# Designing a nanobody against a bacterial globin

Target, a globin from an Alphaproteobacteria bacterium: MTIMSVQGENILESLELVSEAQGDLTEPVYAILFDAHPELEPLFALDTDGGVRGSMLQYALECIMDYIGDRTLVTNFVSSSRYVHHGYGVPEHDFDDFFVAIKQCCQATLGARWTDAMDAEWQAMLKDLSNMKGI

Starting binder, a nanobody (VHH): EVQLVESGGGLVQAGGSLRLSCAASGSISSFREMGWYRQAPGKQRVVVASITNDGRTDYSNSVKGRFTISRDNAKNTVYLQMNSLKPEDTAVYYCWLLGGFGVFYWGQGTQVTVSS

The predicted pose of the binder on its target:
């Protein structure tokens, strides 16, 4: 095959395995994000109970699930999520780092169970999502 | 913790109909999205349909116009009405739920077999 496309099988499998191992991803994803981008942490100073952080993660996971389906709503989900993050003061380009943090969290959670096929599919999806900058 | 129970699968002739149910039980504070994916023998997993808690729906192109997803929020149950079934629809159908924050739940699956 000279043409590769994201089929979603390996992303879906990784999410199933991560769900078995970790459950709620909010704390570990944001720990990875803030370690890589400490300038973002103050933007969540008013999020004392973690509700905004949890909602932003949930929106991102909804985007991922639509992406591995038929992708008919993913552009709207990405645009809406970027708009909501912008309303909290998060720059739009930093939203792409959020998807990177999700991938890194899944990889760290799975350890040796993380495959080259998972890595390749996640990387391809993240590249596609970064190109969905809005309407 | 949340448990998902699928039902409604079975054997049906091409052109027939089935209705799948997925009931969520246990402690959930809220959920934002439920949906279905399917996996045929030797094939990849494919997301089929999803529905948000405010009723927005999405479908794969292969099932649009034939399948309808709906939900009963009082029962935390999602339904997949499958009409005009084709042999290509033969698969194990799995329910999934994205609950509060970053928590996914996955069902055990129900077999749908469409004979020609």

Residues are numbered sequentially along each chain, without an antibody numbering scheme. All structures and outcomes here came from computer models, and none was checked by experiment.

The site on the globin was mostly helical, with hydrophobic residues (Leu12, Leu15, Leu61, Met65) among many acidic ones (Glu9, Glu16, Asp24, Glu62, Asp66, Asp70). The nanobody met it with all three binding loops (CDRs) and part of its framework. Binder Trp96, Phe104 and Trp106 covered the hydrophobic patch, while Arg32 and Arg45 paired with acids. Every mutation below was in the binder and was made on the running best, initially the starting design.

## Leucine 98 to arginine, phenylalanine 101 to isoleucine

In CDR3, Leu98 packed against target Gln58, Leu61 and Glu62, and Phe101 lay over target Gly51 and Gly54. Predicted affinity decreased, so the starting design was kept. The variant had no reliable pose. Placing a charge against target Leu61 may have been costly, but neither mutation was tested alone.

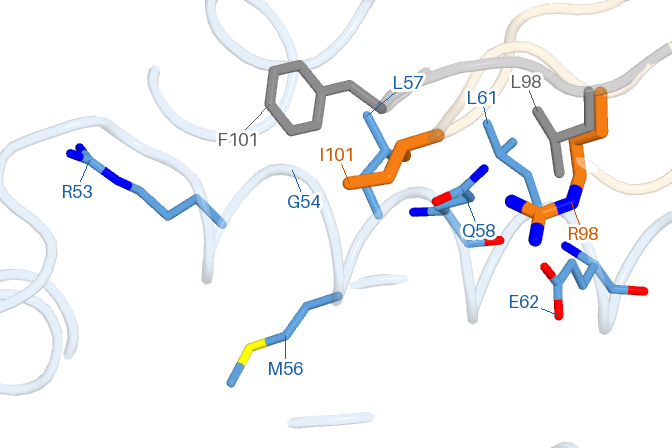
Leucine 98 to arginine and phenylalanine 101 to isoleucine, overlaid on the earlier pose near target Gly54, Gln58 and Leu61, with old side chains gray, new ones orange and target residues blue. These views use one predicted model apiece and draw its polar contacts as dashes; the text counts only contacts that most of the models share.

## Phenylalanine 101 to asparagine

This time only the ring lying over target Gly51 and Gly54 was replaced. The variant came out ahead in the prediction and became the running best. Asn101 merely brushed target Asp24, Thr26 and Gly54. Binder Arg32 traded its salt bridge with target Glu62 for a hydrogen bond to Gln58, and two other hydrogen bonds disappeared. The contacts did not explain the gain, though a small polar residue may suit this edge of the site.

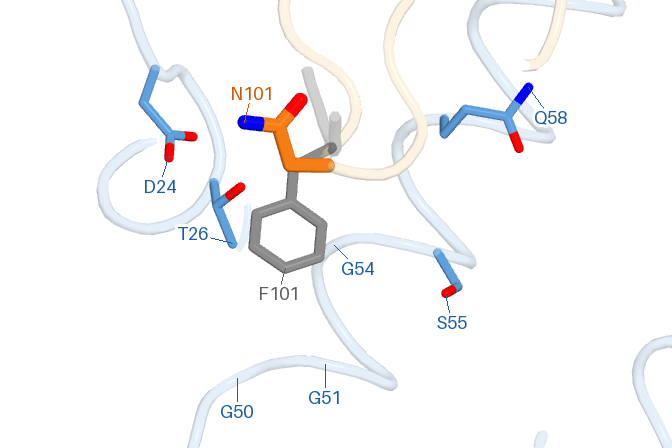
Phenylalanine 101 to asparagine, near target Asp24, Thr26 and Gly54.

## Asparagine 101 to aspartate, phenylalanine 104 to methionine

Asn101 made only light contacts, whereas CDR3 Phe104 packed against target Leu15, Leu61 and Met65 and hydrogen-bonded through its backbone to Ser19. Predicted binding was reduced, and the pair was dropped. Met104 lost target Leu15 and Ser19, while Asp101 put a negative charge near target Asp24. Either could have outweighed the restored salt bridge from binder Arg32.

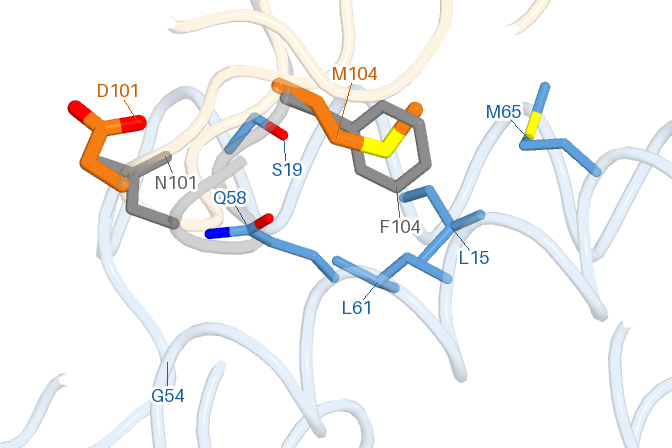
Asparagine 101 to aspartate and phenylalanine 104 to methionine, near target Leu15, Gln58, Leu61 and Met65.

## Glutamate 33 to arginine, asparagine 101 to glutamine, glycine 102 to arginine

CDR1 Glu33 rested against target Glu62, close to the like-charged Asp66. Asn101 remained peripheral, and Gly102 grazed target Gly54, Leu57, Gln58 and Leu61. The combination was predicted to be strongly deleterious and was discarded. Although arginines might seem suited to an acidic surface, no dependable pose emerged to show which mutation was responsible.

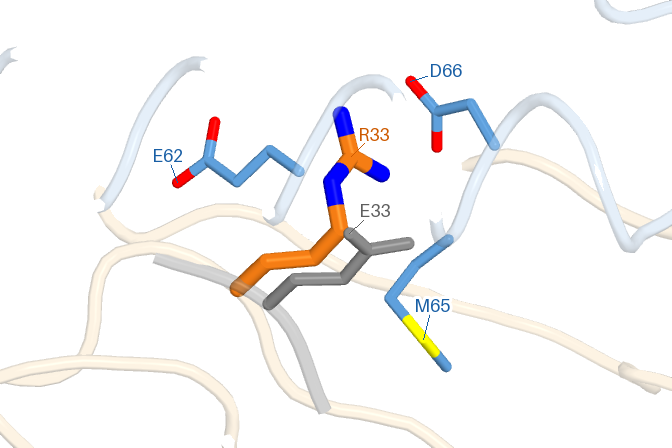
Glutamate 33 to arginine, near target Glu62, Met65 and Asp66.

## Leucine 98 to methionine, phenylalanine 104 to tyrosine

Both original side chains packed against target Leu61, with Phe104 also reaching Leu15 and Met65. Predicted affinity decreased sharply, leaving the running best in place. The model could not settle on a pose. These normally conservative substitutions may have disturbed a snug patch, through methionine's different shape or tyrosine's added hydroxyl.

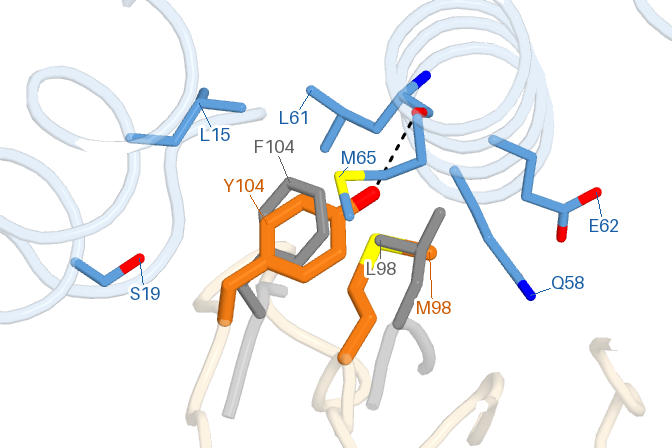
Leucine 98 to methionine and phenylalanine 104 to tyrosine, near target Leu15, Leu61 and Met65.

## Glycine 100 to asparagine

CDR3 Gly100 lay in faint contact with target Gly54 and Gln58. The mutation was predicted to be neutral and was not retained. Asn100 only skimmed target Gln58. Binder Arg32 and Arg56 gained salt bridges to target Glu62, while Arg32 and Leu98 lost contacts with target Gln58, changes that may have offset one another.

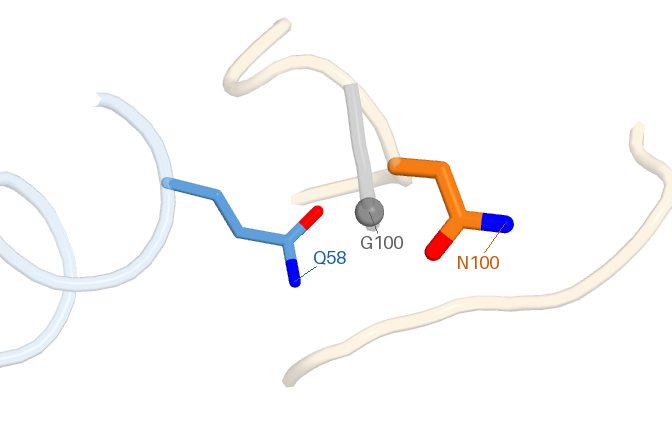
Glycine 100 to asparagine, beside target Gln58.

## Glutamate 33 to aspartate, aspartate 58 to phenylalanine, glycine 99 to alanine

Binder Glu33 and CDR2 Asp58 both sat near target Asp66, resting on target Glu62 and Asp70 respectively. CDR3 Gly99 just reached target Gln58. This variant came out far behind in the prediction and was set aside. With no trustworthy pose, the cause remained unclear, although the added bulk at binder position 58 or 99 was a possibility.

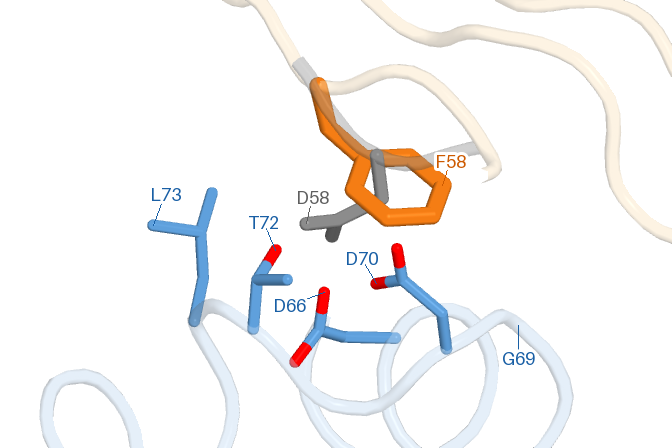
Aspartate 58 to phenylalanine, near target Asp66, Asp70 and Leu73.

## Serine 50 to tyrosine, arginine 56 to histidine, glycine 102 to arginine

In CDR2, Ser50 scarcely reached target Asp66, with which Arg56 formed a salt bridge. Gly102 lay loosely against the target helix around Gln58. Predicted binding was greatly improved, and all three mutations entered the running best.

Tyr50 packed against and hydrogen-bonded to target Asp66, and His56 rested on target Leu73. Arg102 lay along target Gly54, Leu57 and Gln58, forming a salt bridge with Asp24, a hydrogen bond to Thr26 and a backbone hydrogen bond to Gln58. Binder Arg32 also regained target Glu62. Larger side chains probably filled unused space while supplying partners for acids, but the credit could not be divided. The same Arg102 had fared poorly with different companion mutations.

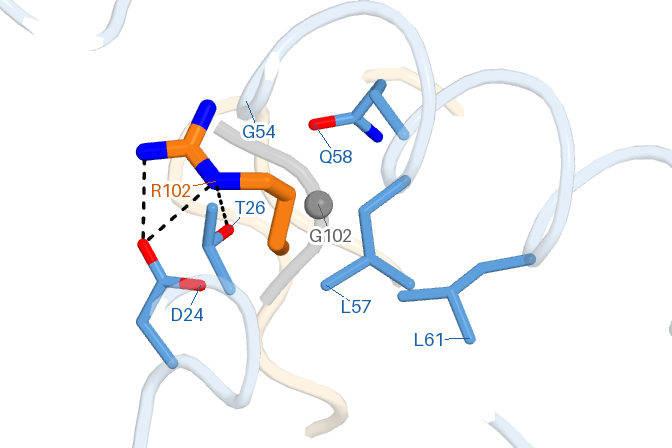
Glycine 102 to arginine, near target Asp24, Thr26, Leu57 and Gln58.

## Tyrosine 50 to glutamate, aspartate 58 to serine, glycine 99 to glutamate

Tyr50 was hydrogen-bonded to target Asp66, binder Asp58 lay near that same acid, and the Gly99 backbone bonded to target Gln58. Together the mutations were predicted to diminish binding, and they were dropped. Glu99 kept the backbone bond and Ser58 made only light contacts. Glu50, however, replaced packing and a hydrogen bond with a like charge beside target Asp66, a plausible source of the loss.

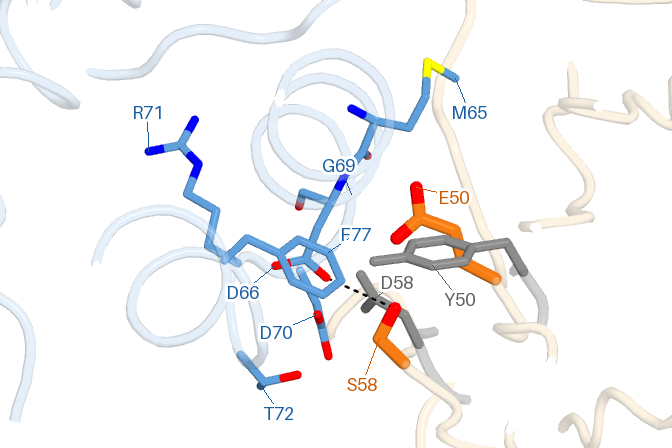
Tyrosine 50 to glutamate and aspartate 58 to serine, near target Asp66 and Asp70.

## Tyrosine 59 to asparagine, glycine 100 to isoleucine

CDR2 Tyr59 grazed target Asp70, and Gly100 grazed target Gln58. Predicted affinity decreased, so the running best stood. Both new side chains remained peripheral, but binder Gly99 and Arg102 lost their backbone hydrogen bonds to target Gln58. A branched isoleucine may have constrained the loop, though its effect was not isolated.

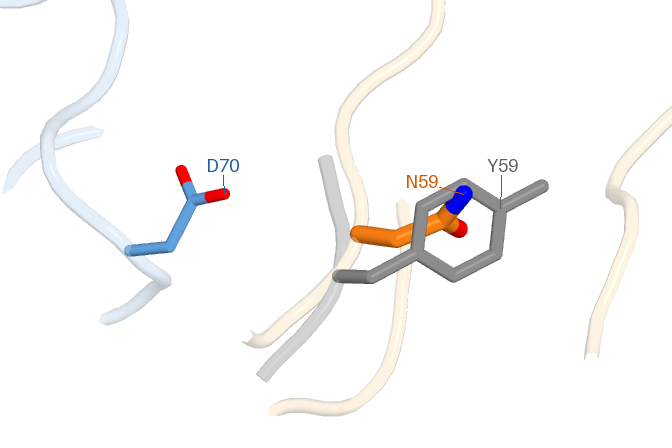
Tyrosine 59 to asparagine, beside target Asp70.

## Leucine 98 to histidine

Leu98 now packed against target Leu61 and Glu62. This single mutation was predicted to be severely deleterious and was rejected. No reliable pose remained. A flat, polar ring probably could not reproduce leucine's hydrophobic fit, consistent with the earlier variants that replaced it.

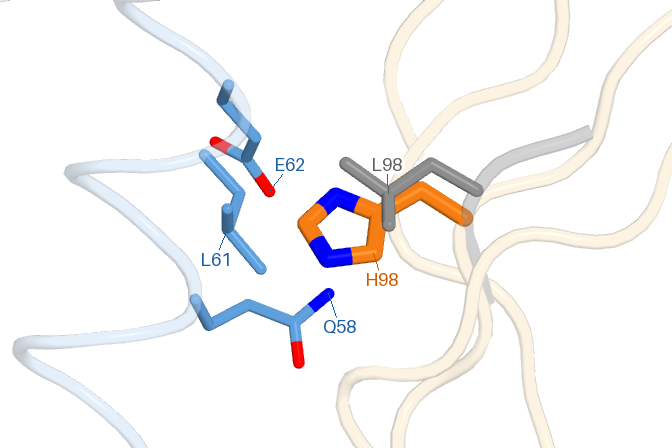
Leucine 98 to histidine, near target Gln58, Leu61 and Glu62.

## Arginine 32 to histidine, leucine 98 to serine, phenylalanine 104 to tryptophan

CDR1 Arg32 packed against target Gln58 and formed a salt bridge with Glu62, while Leu98 and Phe104 shared target Leu61. Predicted binding was greatly reduced, and nothing was carried forward. The variant could not be placed with confidence. Lost charge, a cavity at position 98 or crowding at 104 could each have contributed.

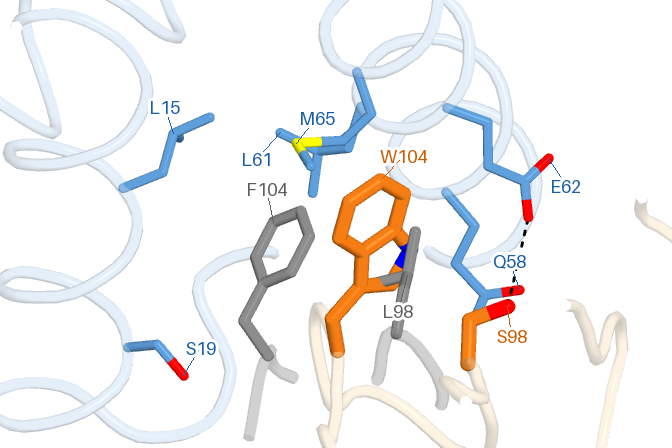
Leucine 98 to serine and phenylalanine 104 to tryptophan, near target Leu15, Leu61 and Met65.

## Aspartate 58 to glutamate, arginine 102 to tyrosine

Binder Asp58 sat near target Asp66, and Arg102 linked target Asp24, Thr26 and Gln58. The pair came out well behind in the prediction and was discarded. The pose shifted, with Glu58 reaching target Leu73 and Asn76. Tyr102 packed along the target helix and hydrogen-bonded to the Gly54 backbone, but lacked the Asp24 salt bridge. Binder Arg32 also lost target Glu62, suggesting that the new contacts could not replace these charge pairs.

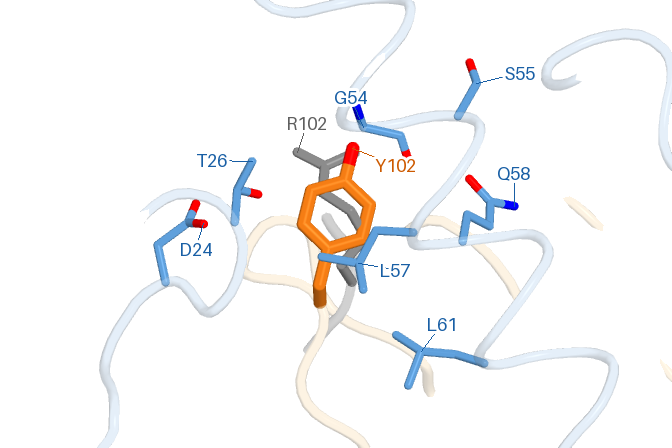
Arginine 102 to tyrosine, near target Asp24, Gly54, Leu57 and Gln58.

## Leucine 98 to serine, glycine 100 to arginine, arginine 102 to leucine

Leu98 rested on target Leu61 and Glu62, Gly100 brushed target Gln58, and Arg102 paired with target Asp24. A large decrease in predicted affinity left the running best unchanged. No credible pose was found, perhaps because hydrophobic packing and a salt bridge were removed together.

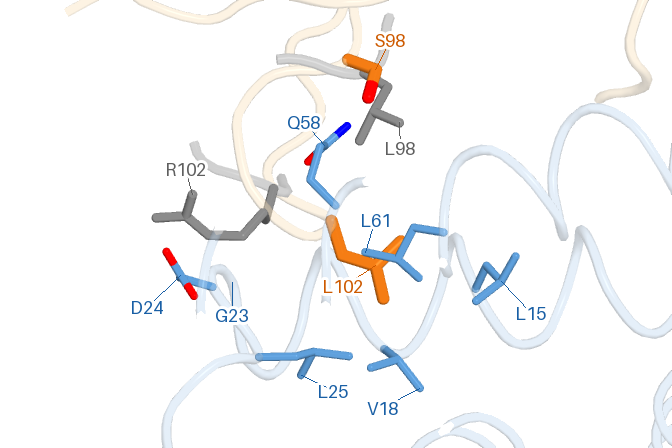
Leucine 98 to serine and arginine 102 to leucine, near target Asp24, Gln58 and Leu61.

## Methionine 34 to serine, glycine 100 to asparagine

CDR1 Met34 had no lasting contact with the target, and Gly100 only skimmed target Gln58. The pair was predicted to boost binding and became the running best. Neither new side chain added a firm contact. Elsewhere, binder Glu33 gained a salt bridge to target Arg82, and Val47 gained packing and a backbone hydrogen bond with target Glu9 as Gln44 and Arg45 lost contacts there. The benefit was probably indirect. Asn100 alone had been neutral in an earlier design, but that did not establish Ser34 as the cause.

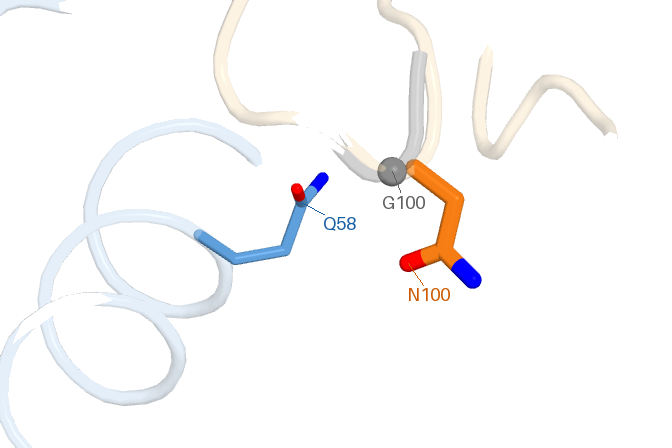
Glycine 100 to asparagine, next to target Gln58.

## The final design

The overall best carried Ser34, Tyr50, His56, Asn100, Asn101 and Arg102. It had a confidently modelled interface and came out far ahead of the start in the prediction.

Final sequence: EVQLVESGGGLVQAGGSLRLSCAASGSISSFRESGWYRQAPGKQRVVVAYITNDGHTDYSNSVKGRFTISRDNAKNTVYLQMNSLKPEDTAVYYCWLLGNNRVFYWGQGTQVTVSS

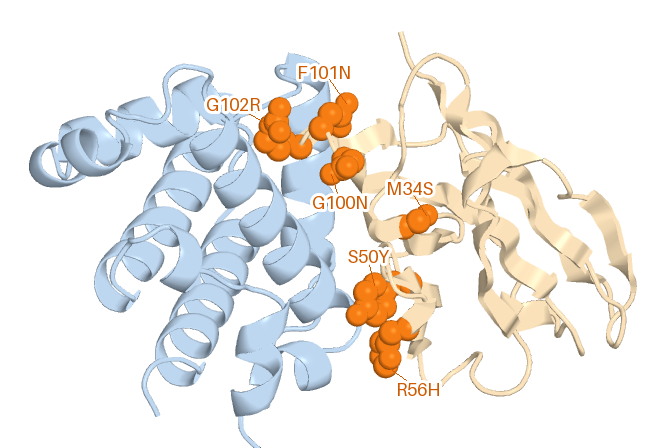
The final complex, with the target pale blue, the binder pale orange and the mutated side chains as orange spheres.

## What this target wants from a binder

The predictions favored a hydrophobic center, with binder Leu98 and Phe104 against target Leu61, and Trp96 and Trp106 covering target Leu12, Leu15 and Met65. Every variant replacing Leu98 or Phe104 fell behind, though only histidine 98 was tested alone. The tryptophans were never varied.

Around this center, the models favored positive charges and polar rings facing target acids: Arg102 at Asp24, Arg32 at Glu62, Arg45 at Glu16, Tyr50 at Asp66 and His56 at Asp70. Binder Glu33 and Asp54 paired with target Arg82. In CDR3, asparagine was preferred to phenylalanine at 101, and the best design held target Gln58 through backbone hydrogen bonds from positions 99, 101 and 102.

The predictions argued against reshaping the hydrophobic center, adding acids beside target Asp24 or Asp66, and giving up Arg102 or the loop's backbone bonds. Adding positive charge was not enough by itself, since several variants with new arginines lost their modelled pose.